User: How does a nanobody grip a surface that mixes charged side chains, polar loops and aromatic rings, when every polar group it buries has to give up water? My target is a nuclear transport factor 2 family protein from Bacillaceae.

Target sequence: MIKESFHTVLIKHLDLMQNKDIIPFLQTISEQEDISVIMPNGRLISGYKDVAEFNKDWFADIDWSLSYQIIKEECTDEMGYAVVEIEYKDVDQNGNPYNKIYYLTLIFKKNNEKWLLVHDQNTFT

Starting nanobody: QLQLVESGGGLVQAGGSMRLSCAASRNSNAKVRGWHRQAPGKQRELVAKITKTVTYYADSVKGRFTISRDNTKNTVYLQMNSLKVEDTAVYYCAALDTLSGDKYWGQGTQVTVSS

This is the structural model for those sequences.
Amino acid sequence: MIKESFHTVLIKHLDLMQNKDIIPFLQTISEQEDISVIMPNGRLISGYKDVAEFNKDWFADIDWSLSYQIIKEECTDEMGYAVVEIEYKDVDQNGNPYNKIYYLTLIFKKNNEKWLLVHDQNTFT
Amino acid sequence: QLQLVESGGGLVQAGGSMRLSCAASRNSNAKVRGWHRQAPGKQRELVAKITKTVTYYADSVKGRFTISRDNTKNTVYLQMNSLKVEDTAVYYCAALDTLSGDKYWGQGTQVTVSS
Repeated sequence: MIKESFHTVLIKHLDLMQNKDIIPFLQTISEQEDISVIMPNGRLISGYKDVAEFNKDWFADIDWSLSYQIIKEECTDEMGYAVVEIEYKDVDQNGNPYNKIYYLTLIFKKNNEKWLLVHDQNTFT
Repeated sequence: QLQLVESGGGLVQAGGSMRLSCAASRNSNAKVRGWHRQAPGKQRELVAKITKTVTYYADSVKGRFTISRDNTKNTVYLQMNSLKVEDTAVYYCAALDTLSGDKYWGQGTQVTVSS
């Protein structure tokens, strides 16, 4: 089994999101621990099944794109986190382009030598 | 505030057809995604959902109902064929702003299927 650093897995997770590559993306998310996502409006999505369904619907939308910049990352031997700035681009209901910048907080936990996402939090500026 | 407007409901005889539409009342980042219904005394249930690449239908309507989307108008349609009395319900459209997590509901339109 190849051991990947926290930084390597963090980049892999973000690149898979940017590329909308759903199958390997879901492999970066914890199935053995509760995974949670908090939306900017405070909605909590909890559990692998619901998080996976949410992301499958999101990645199926080919109109949006995003880019990211890691603002901050730190880890210990067992947990890591990152604060990421996202620039999100989409089209509105009339087809007019718009963009939005927001912050993404990601928390990973190492279990059996694998880094897996356990928390995703989205904050609008 | 985004408002969803359903139209097309009413009274129809069993075996008949009806087309519902749902449109957003103003510009929004939310995309109209589907239809739910609530029959008297029952919980609201998902009827049909559409994304850019996937459609979903409840088993009770599969083969009879067709959901479609006019991307230029953020408008979603539900074509209902071979209607049955058990399809009688208030039909609600829903929109989702995936990025914010906000979900929006229309006021509902009554569909009544008479025998």

Advisor: It has to replace that water with suitable partners while fitting the surface's shape. All structures and outcomes here are predictions from modeled complexes, not measurements. Each round alters the binder and is compared with the working design, the best so far. Numbering is sequential along each chain and follows no antibody scheme.

User: How does predicted affinity respond to D102→L in CDR3?

Advisor: It falls, so the starting design stays. D102 hydrogen-bonds to N41 in a target loop. Leucine is similar in size but nonpolar, which may suit that amide poorly, though the variant has no reliable pose to inspect.

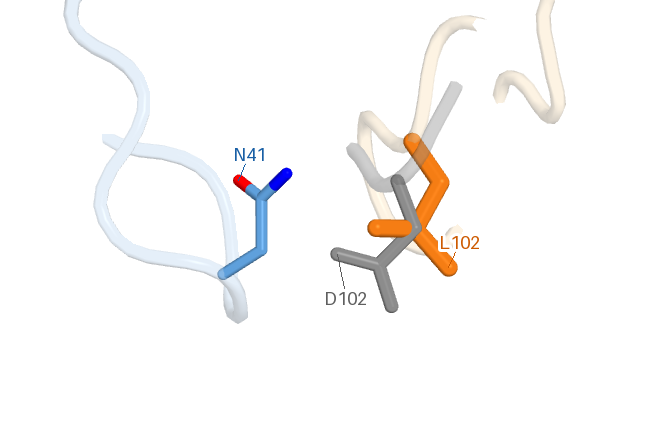
D102→L beside target N41, with the old side chain gray, the new one orange and target residues blue. Each close-up shows one of several predicted models, with close polar atoms joined by dashes; some don't hold up in repeat predictions, and the text doesn't count them.

User: With A30→S and T98→P, would the binder hold on more firmly?

Advisor: No, less firmly in the prediction, and the pair is dropped. A30 in CDR1 has no stable target contact, while T98 in CDR3 rests against the target's helical F54 and W58. The variant cannot be placed with confidence, and neither substitution can be blamed alone.

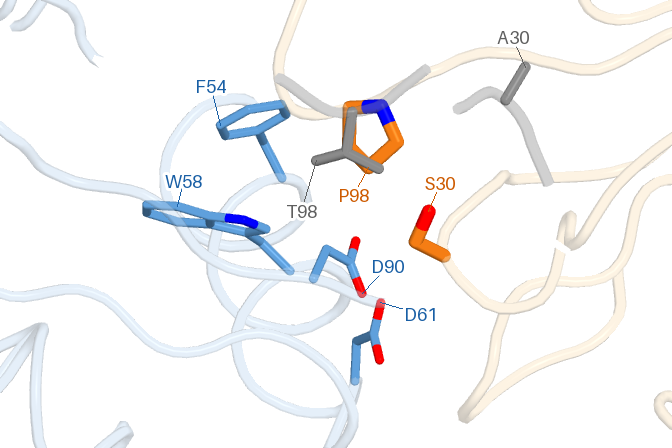
T98→P and A30→S with target F54, W58, D61 and D90.

User: Would K31→S with G101→N improve on the working design?

Advisor: No, it is a predicted setback. K31 in CDR1 forms salt bridges with target D61 and D90, and the backbone of G101 in CDR3 hydrogen-bonds to target N41. Serine removes the charge and asparagine restricts the backbone. Either could matter, but the new pose is uncertain.

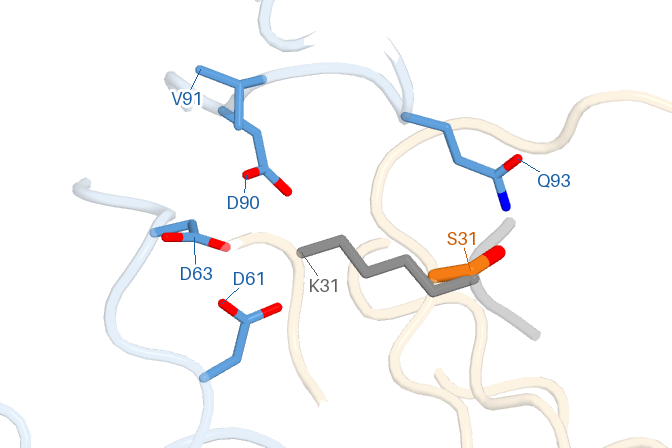
K31→S with target D61, D63, D90, V91 and Q93.

User: Does D102→Y reduce affinity?

Advisor: Yes, computed affinity decreases. No dependable pose emerges, but a bulky ring may fit poorly where the short aspartate meets target N41.

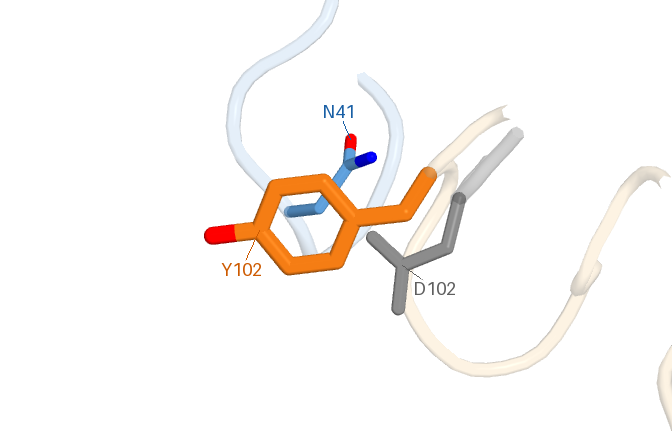
D102→Y beside target N41, with the variant laid onto the earlier design's pose.

User: Is the variant with T51→V and T98→P predicted to bind more strongly?

Advisor: Yes, it is predicted to bind far more strongly and becomes the working design. T51 in CDR2 only grazes target D57 and A60, whereas valine, with a methyl replacing the hydroxyl, settles against both and D61. Proline trades threonine's packing for light contact with target M39, F54, W58 and Y88, and may stiffen CDR3.

Elsewhere, binder K49 now presses against target D57, binder K103 meets the like-charged target R43, and binder R33 loses its salt bridge to target D61. Better packing at position 51 is a plausible cause, but neither substitution is tested alone.

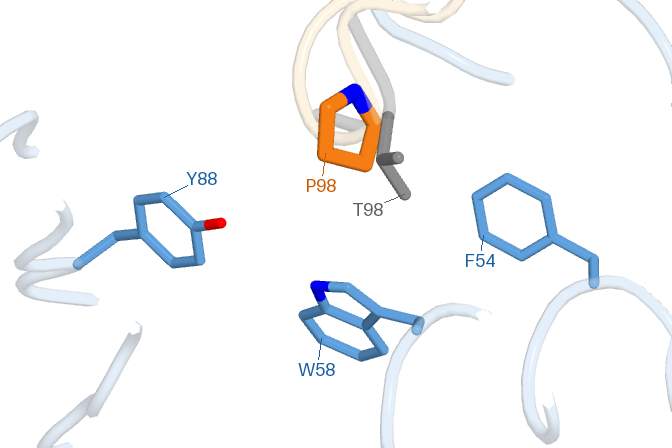
T98→P with target F54, W58 and Y88.

User: What does D102→A do to predicted affinity?

Advisor: It falls sharply. Alanine cannot keep the hydrogen bond to target N41, and the pose becomes uncertain. Since a small residue also fares badly, lost polarity may matter here as well as bulk.

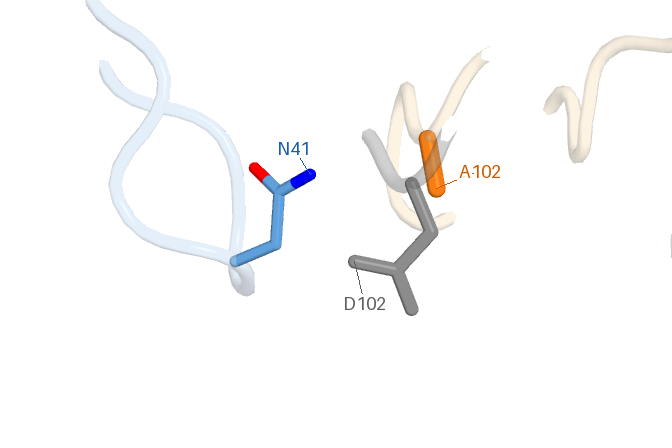
D102→A beside target N41.

User: Would R33→S with D102→G give a firmer hold?

Advisor: No, the modeled hold is much weaker. R33 in CDR1 now only brushes target D57, while glycine removes the side chain that bonds to target N41. That loss fits the other results at 102, but with two changes and no trustworthy pose, R33 may matter too.

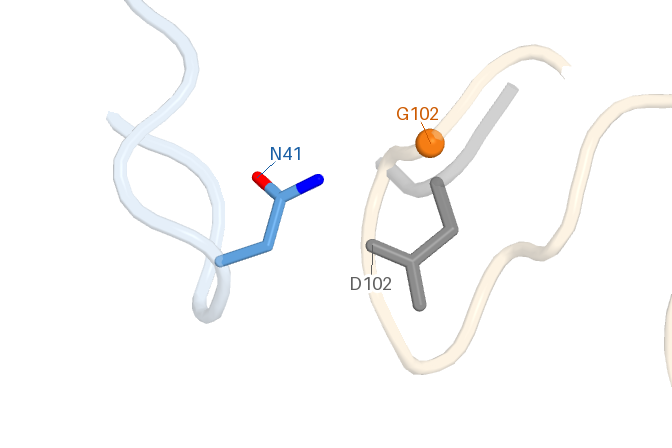
D102→G beside target N41, with the variant laid onto the earlier design's pose.

User: Would switching to S100→Y be an improvement?

Advisor: No, a large setback is predicted. S100 in CDR3 makes backbone hydrogen bonds with target N41 and nestles against target F124. The variant has no settled pose, but a larger side chain could push the two backbones apart.

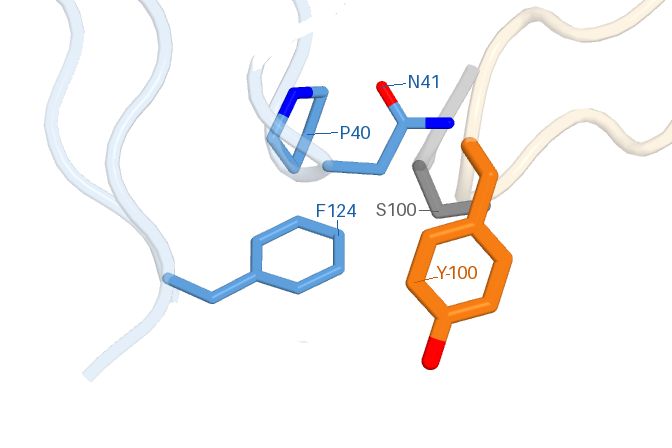
S100→Y with target P40, N41 and F124.

User: Do S28→F and N29→R in CDR1 lower affinity?

Advisor: Yes, predicted affinity drops steeply. Position 28 keeps its backbone hydrogen bond with target Q93. R29 lies against target Y98 as asparagine does, but brings a positive charge near target K100. Packing also shifts: binder V32 and K52 gain target Q93 and I62, while binder K49, K52 and K103 lose their packing with target D57, D61 and R43. Repulsion may contribute, though the phenylalanine's effect cannot be separated.

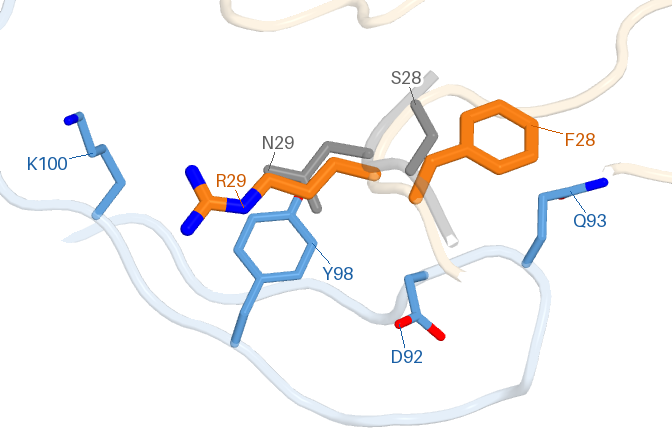
N29→R and S28→F with target D92, Q93, Y98 and K100.

User: Is K31→E expected to bind more strongly?

Advisor: No, it is expected to bind far more weakly. Glutamate puts a negative charge where lysine bridges target D61 and D90. No convincing pose results, but losing the positive partner for those acids is the likely cost.

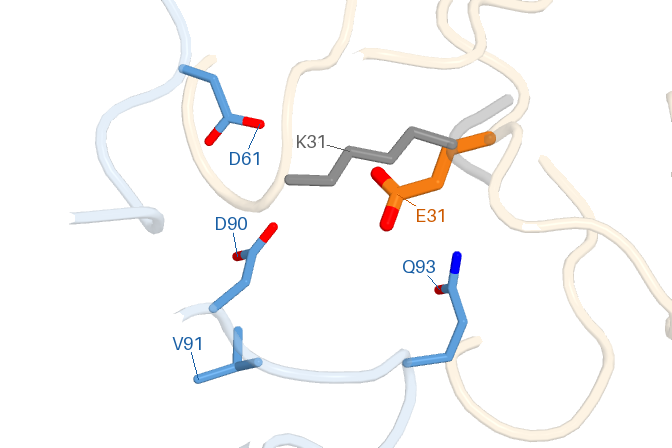
K31→E with target D61, D90, V91 and Q93.

User: Describe the effect of R26→E with N27→G in CDR1.

Advisor: Predicted affinity falls. Position 26 skims target Q93 with either charge. N27 hydrogen-bonds to and lies against target N94, whereas glycine only grazes target Q93. Losing the amide contact may explain the result, although the pair leaves that open.

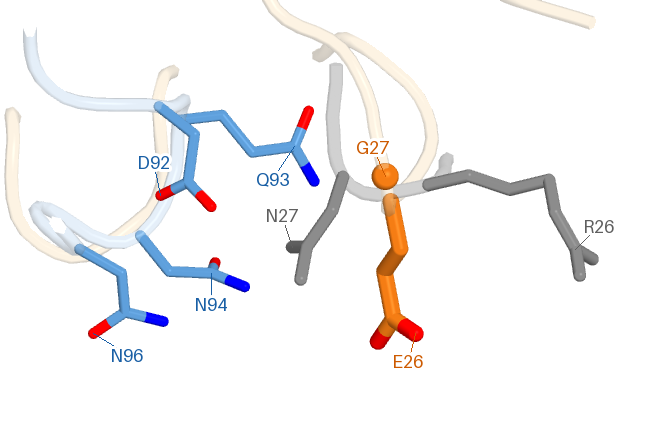
N27→G and R26→E with target D92, Q93, N94 and N96.

User: Would the binder grip more firmly with S100→N?

Advisor: No, much less firmly, by prediction. Serine's fit against target N41 and F124 gives way to an uncertain pose. Asparagine is polar but, like tyrosine, larger than serine, suggesting that space is tight.

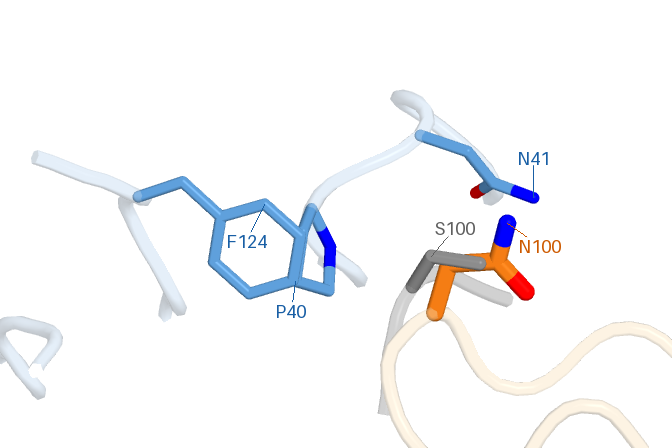
S100→N with target P40, N41 and F124.

User: Would adopting K103→E improve the binder?

Advisor: Yes, it is a predicted improvement and is carried forward. K103 in CDR3 lies against R43 on a target strand, pairing two positive charges. Glutamate keeps the packing and forms a salt bridge, so turning repulsion into attraction probably explains the gain. Binder L96 also gains packing with target F54.

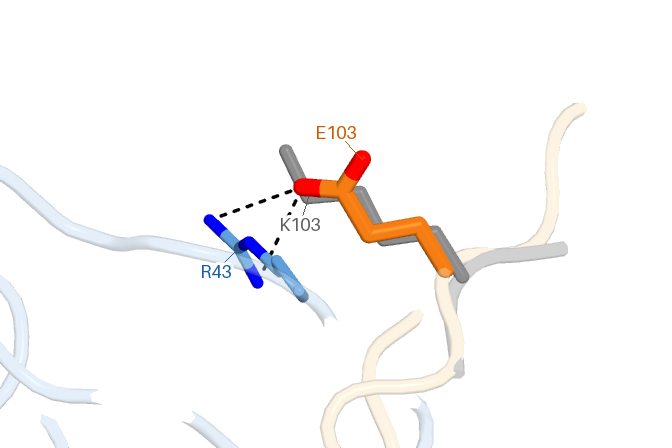
K103→E beside target R43.

User: Does N29→V with V51→Y reduce affinity?

Advisor: Yes, computed affinity decreases greatly. Position 29 still rests on target Y98. Y51 contacts target D57 and D61 and hydrogen-bonds to the latter, but loses target A60. Binder N71 gains a hydrogen bond to the backbone of target Q93, while binder K49, L96 and P98 lose packing. The ring may unsettle the wider fit, though V29 could share the blame.

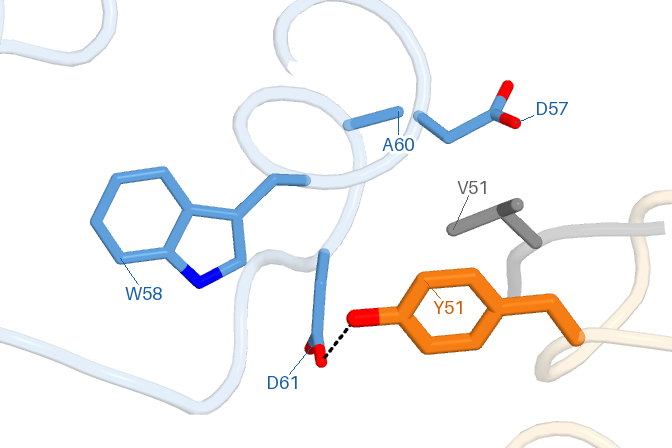
V51→Y with target D57, W58, A60 and D61.

User: Is A30→Y predicted to bind more strongly?

Advisor: No, the prediction is weaker binding. In the working design, the backbone of A30 hydrogen-bonds to target Q93. Tyrosine makes no lasting contact, and binder L96 loses its packing with target F54. The larger side chain may shift CDR1.

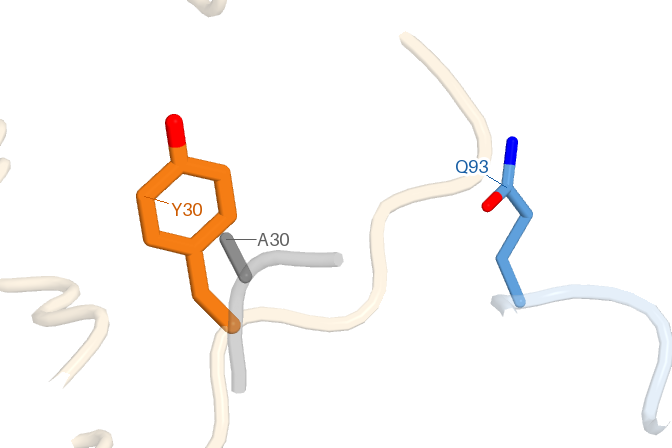
A30→Y beside target Q93.

User: How does predicted affinity change with A30→S and V51→S?

Advisor: It falls a long way. A30 bonds to target Q93 and V51 fits against target D57, A60 and D61, but the variant has no reliable pose. Serine at 51 offers less packing surface, yet A30→S has now appeared in two losing pairs, so either could be responsible.

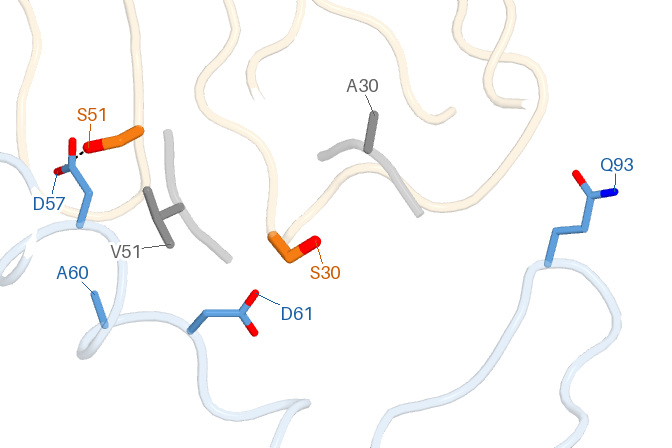
V51→S and A30→S with target D57, A60, D61 and Q93.

User: Would K52→S with Y56→N in CDR2 tighten the hold?

Advisor: Yes, the modeled hold is firmer, and both join the working design. K52 touches target D61 and forms a salt bridge with target D63. Serine instead sits against target I62 and hydrogen-bonds to its backbone, perhaps a better trade than immobilizing a long lysine. Binder L96 and P98 lose packing with target F54 and W58. Neither residue at 56 makes a stable contact, but an indirect contribution remains possible.

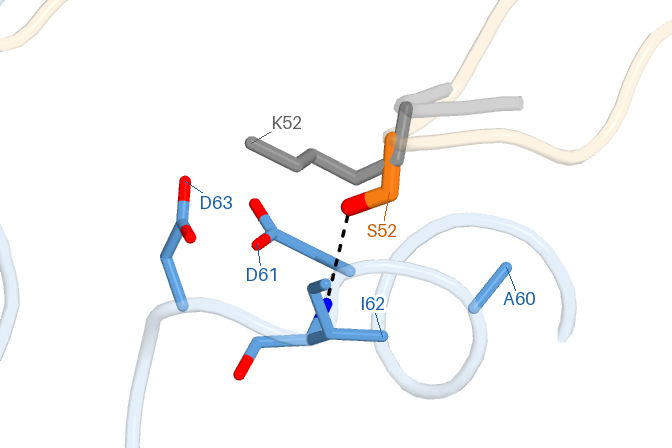
K52→S with target A60, D61, I62 and D63.

User: Would D102→T improve on that design?

Advisor: No, it is predicted to be a lateral change, so aspartate stays. Threonine only brushes target N41. Binder S100 loses one hydrogen bond to that residue and binder K31 loses packing with target D61, while binder K49 gains a salt bridge with target E53. Aspartate's hydrogen bond thus seems dispensable in this background, where a small polar side chain may suffice.

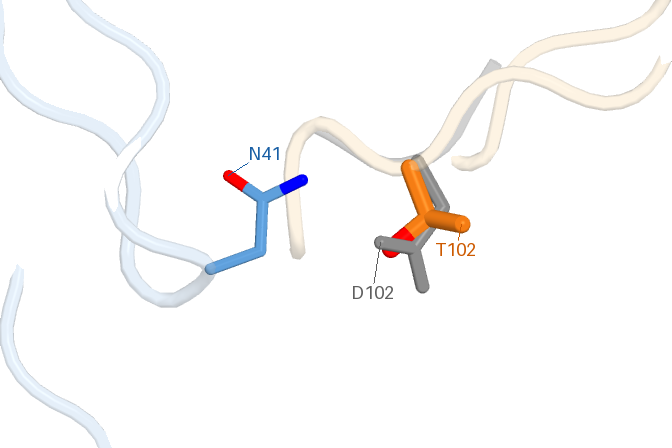
D102→T beside target N41.

User: Does L96→I in CDR3 cost any affinity?

Advisor: No, predicted affinity holds steady, and leucine stays. Both isomers make only glancing contact with target R43 and F54, so moving the branch probably changes little.

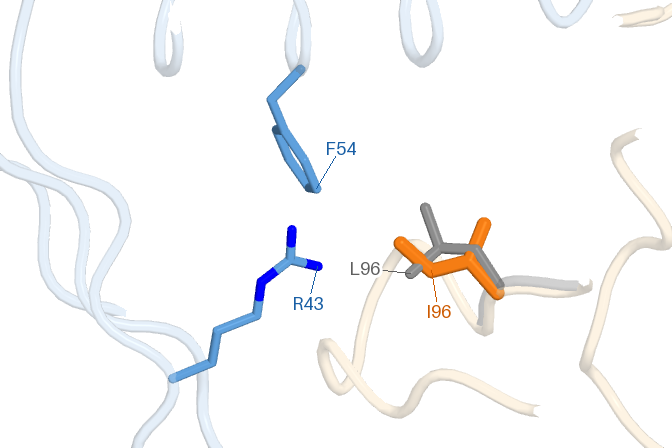
L96→I with target R43 and F54.

User: Which design comes out best overall?

Advisor: The one carrying T51→V, K52→S, Y56→N, T98→P and K103→E. It is predicted to bind far better than the start, with a confidently modeled interface.

Its sequence: QLQLVESGGGLVQAGGSMRLSCAASRNSNAKVRGWHRQAPGKQRELVAKIVSTVTNYADSVKGRFTISRDNTKNTVYLQMNSLKVEDTAVYYCAALDPLSGDEYWGQGTQVTVSS

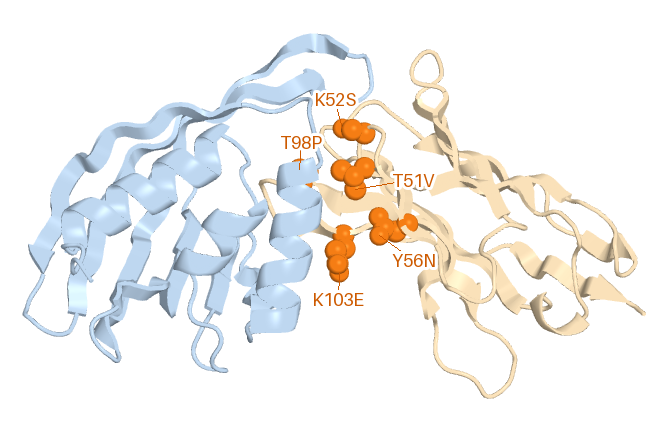
The whole final complex, with the target pale blue, the binder pale orange and side chains that differ from the start as orange spheres.

User: What does this target want from a binder?

Advisor: The predictions favor matched charges: binder K31 between target D61 and D90, binder K49 at target D57, and binder E103 at target R43. In CDR2 they favor compact residues, valine at 51 against the target helix and serine at 52 by target I62, though each arrives with a second substitution.

In CDR3, L99 supplies hydrophobic contact with target Y88, Y102 and F124, but is never varied. Beside target N41, the preferred binder residues are a small serine at 100, glycine at 101 and a short polar side chain at 102. In CDR1, N27, S28 and A30 hydrogen-bond to the target's D92 to N94 stretch, and N29 rests on target Y98.

The predictions disfavor like charges facing each other, larger residues at binder positions 30 and 100, and nonpolar or bulky ones at 102. Less certainly, they also disfavor straying far from valine's size and character at 51.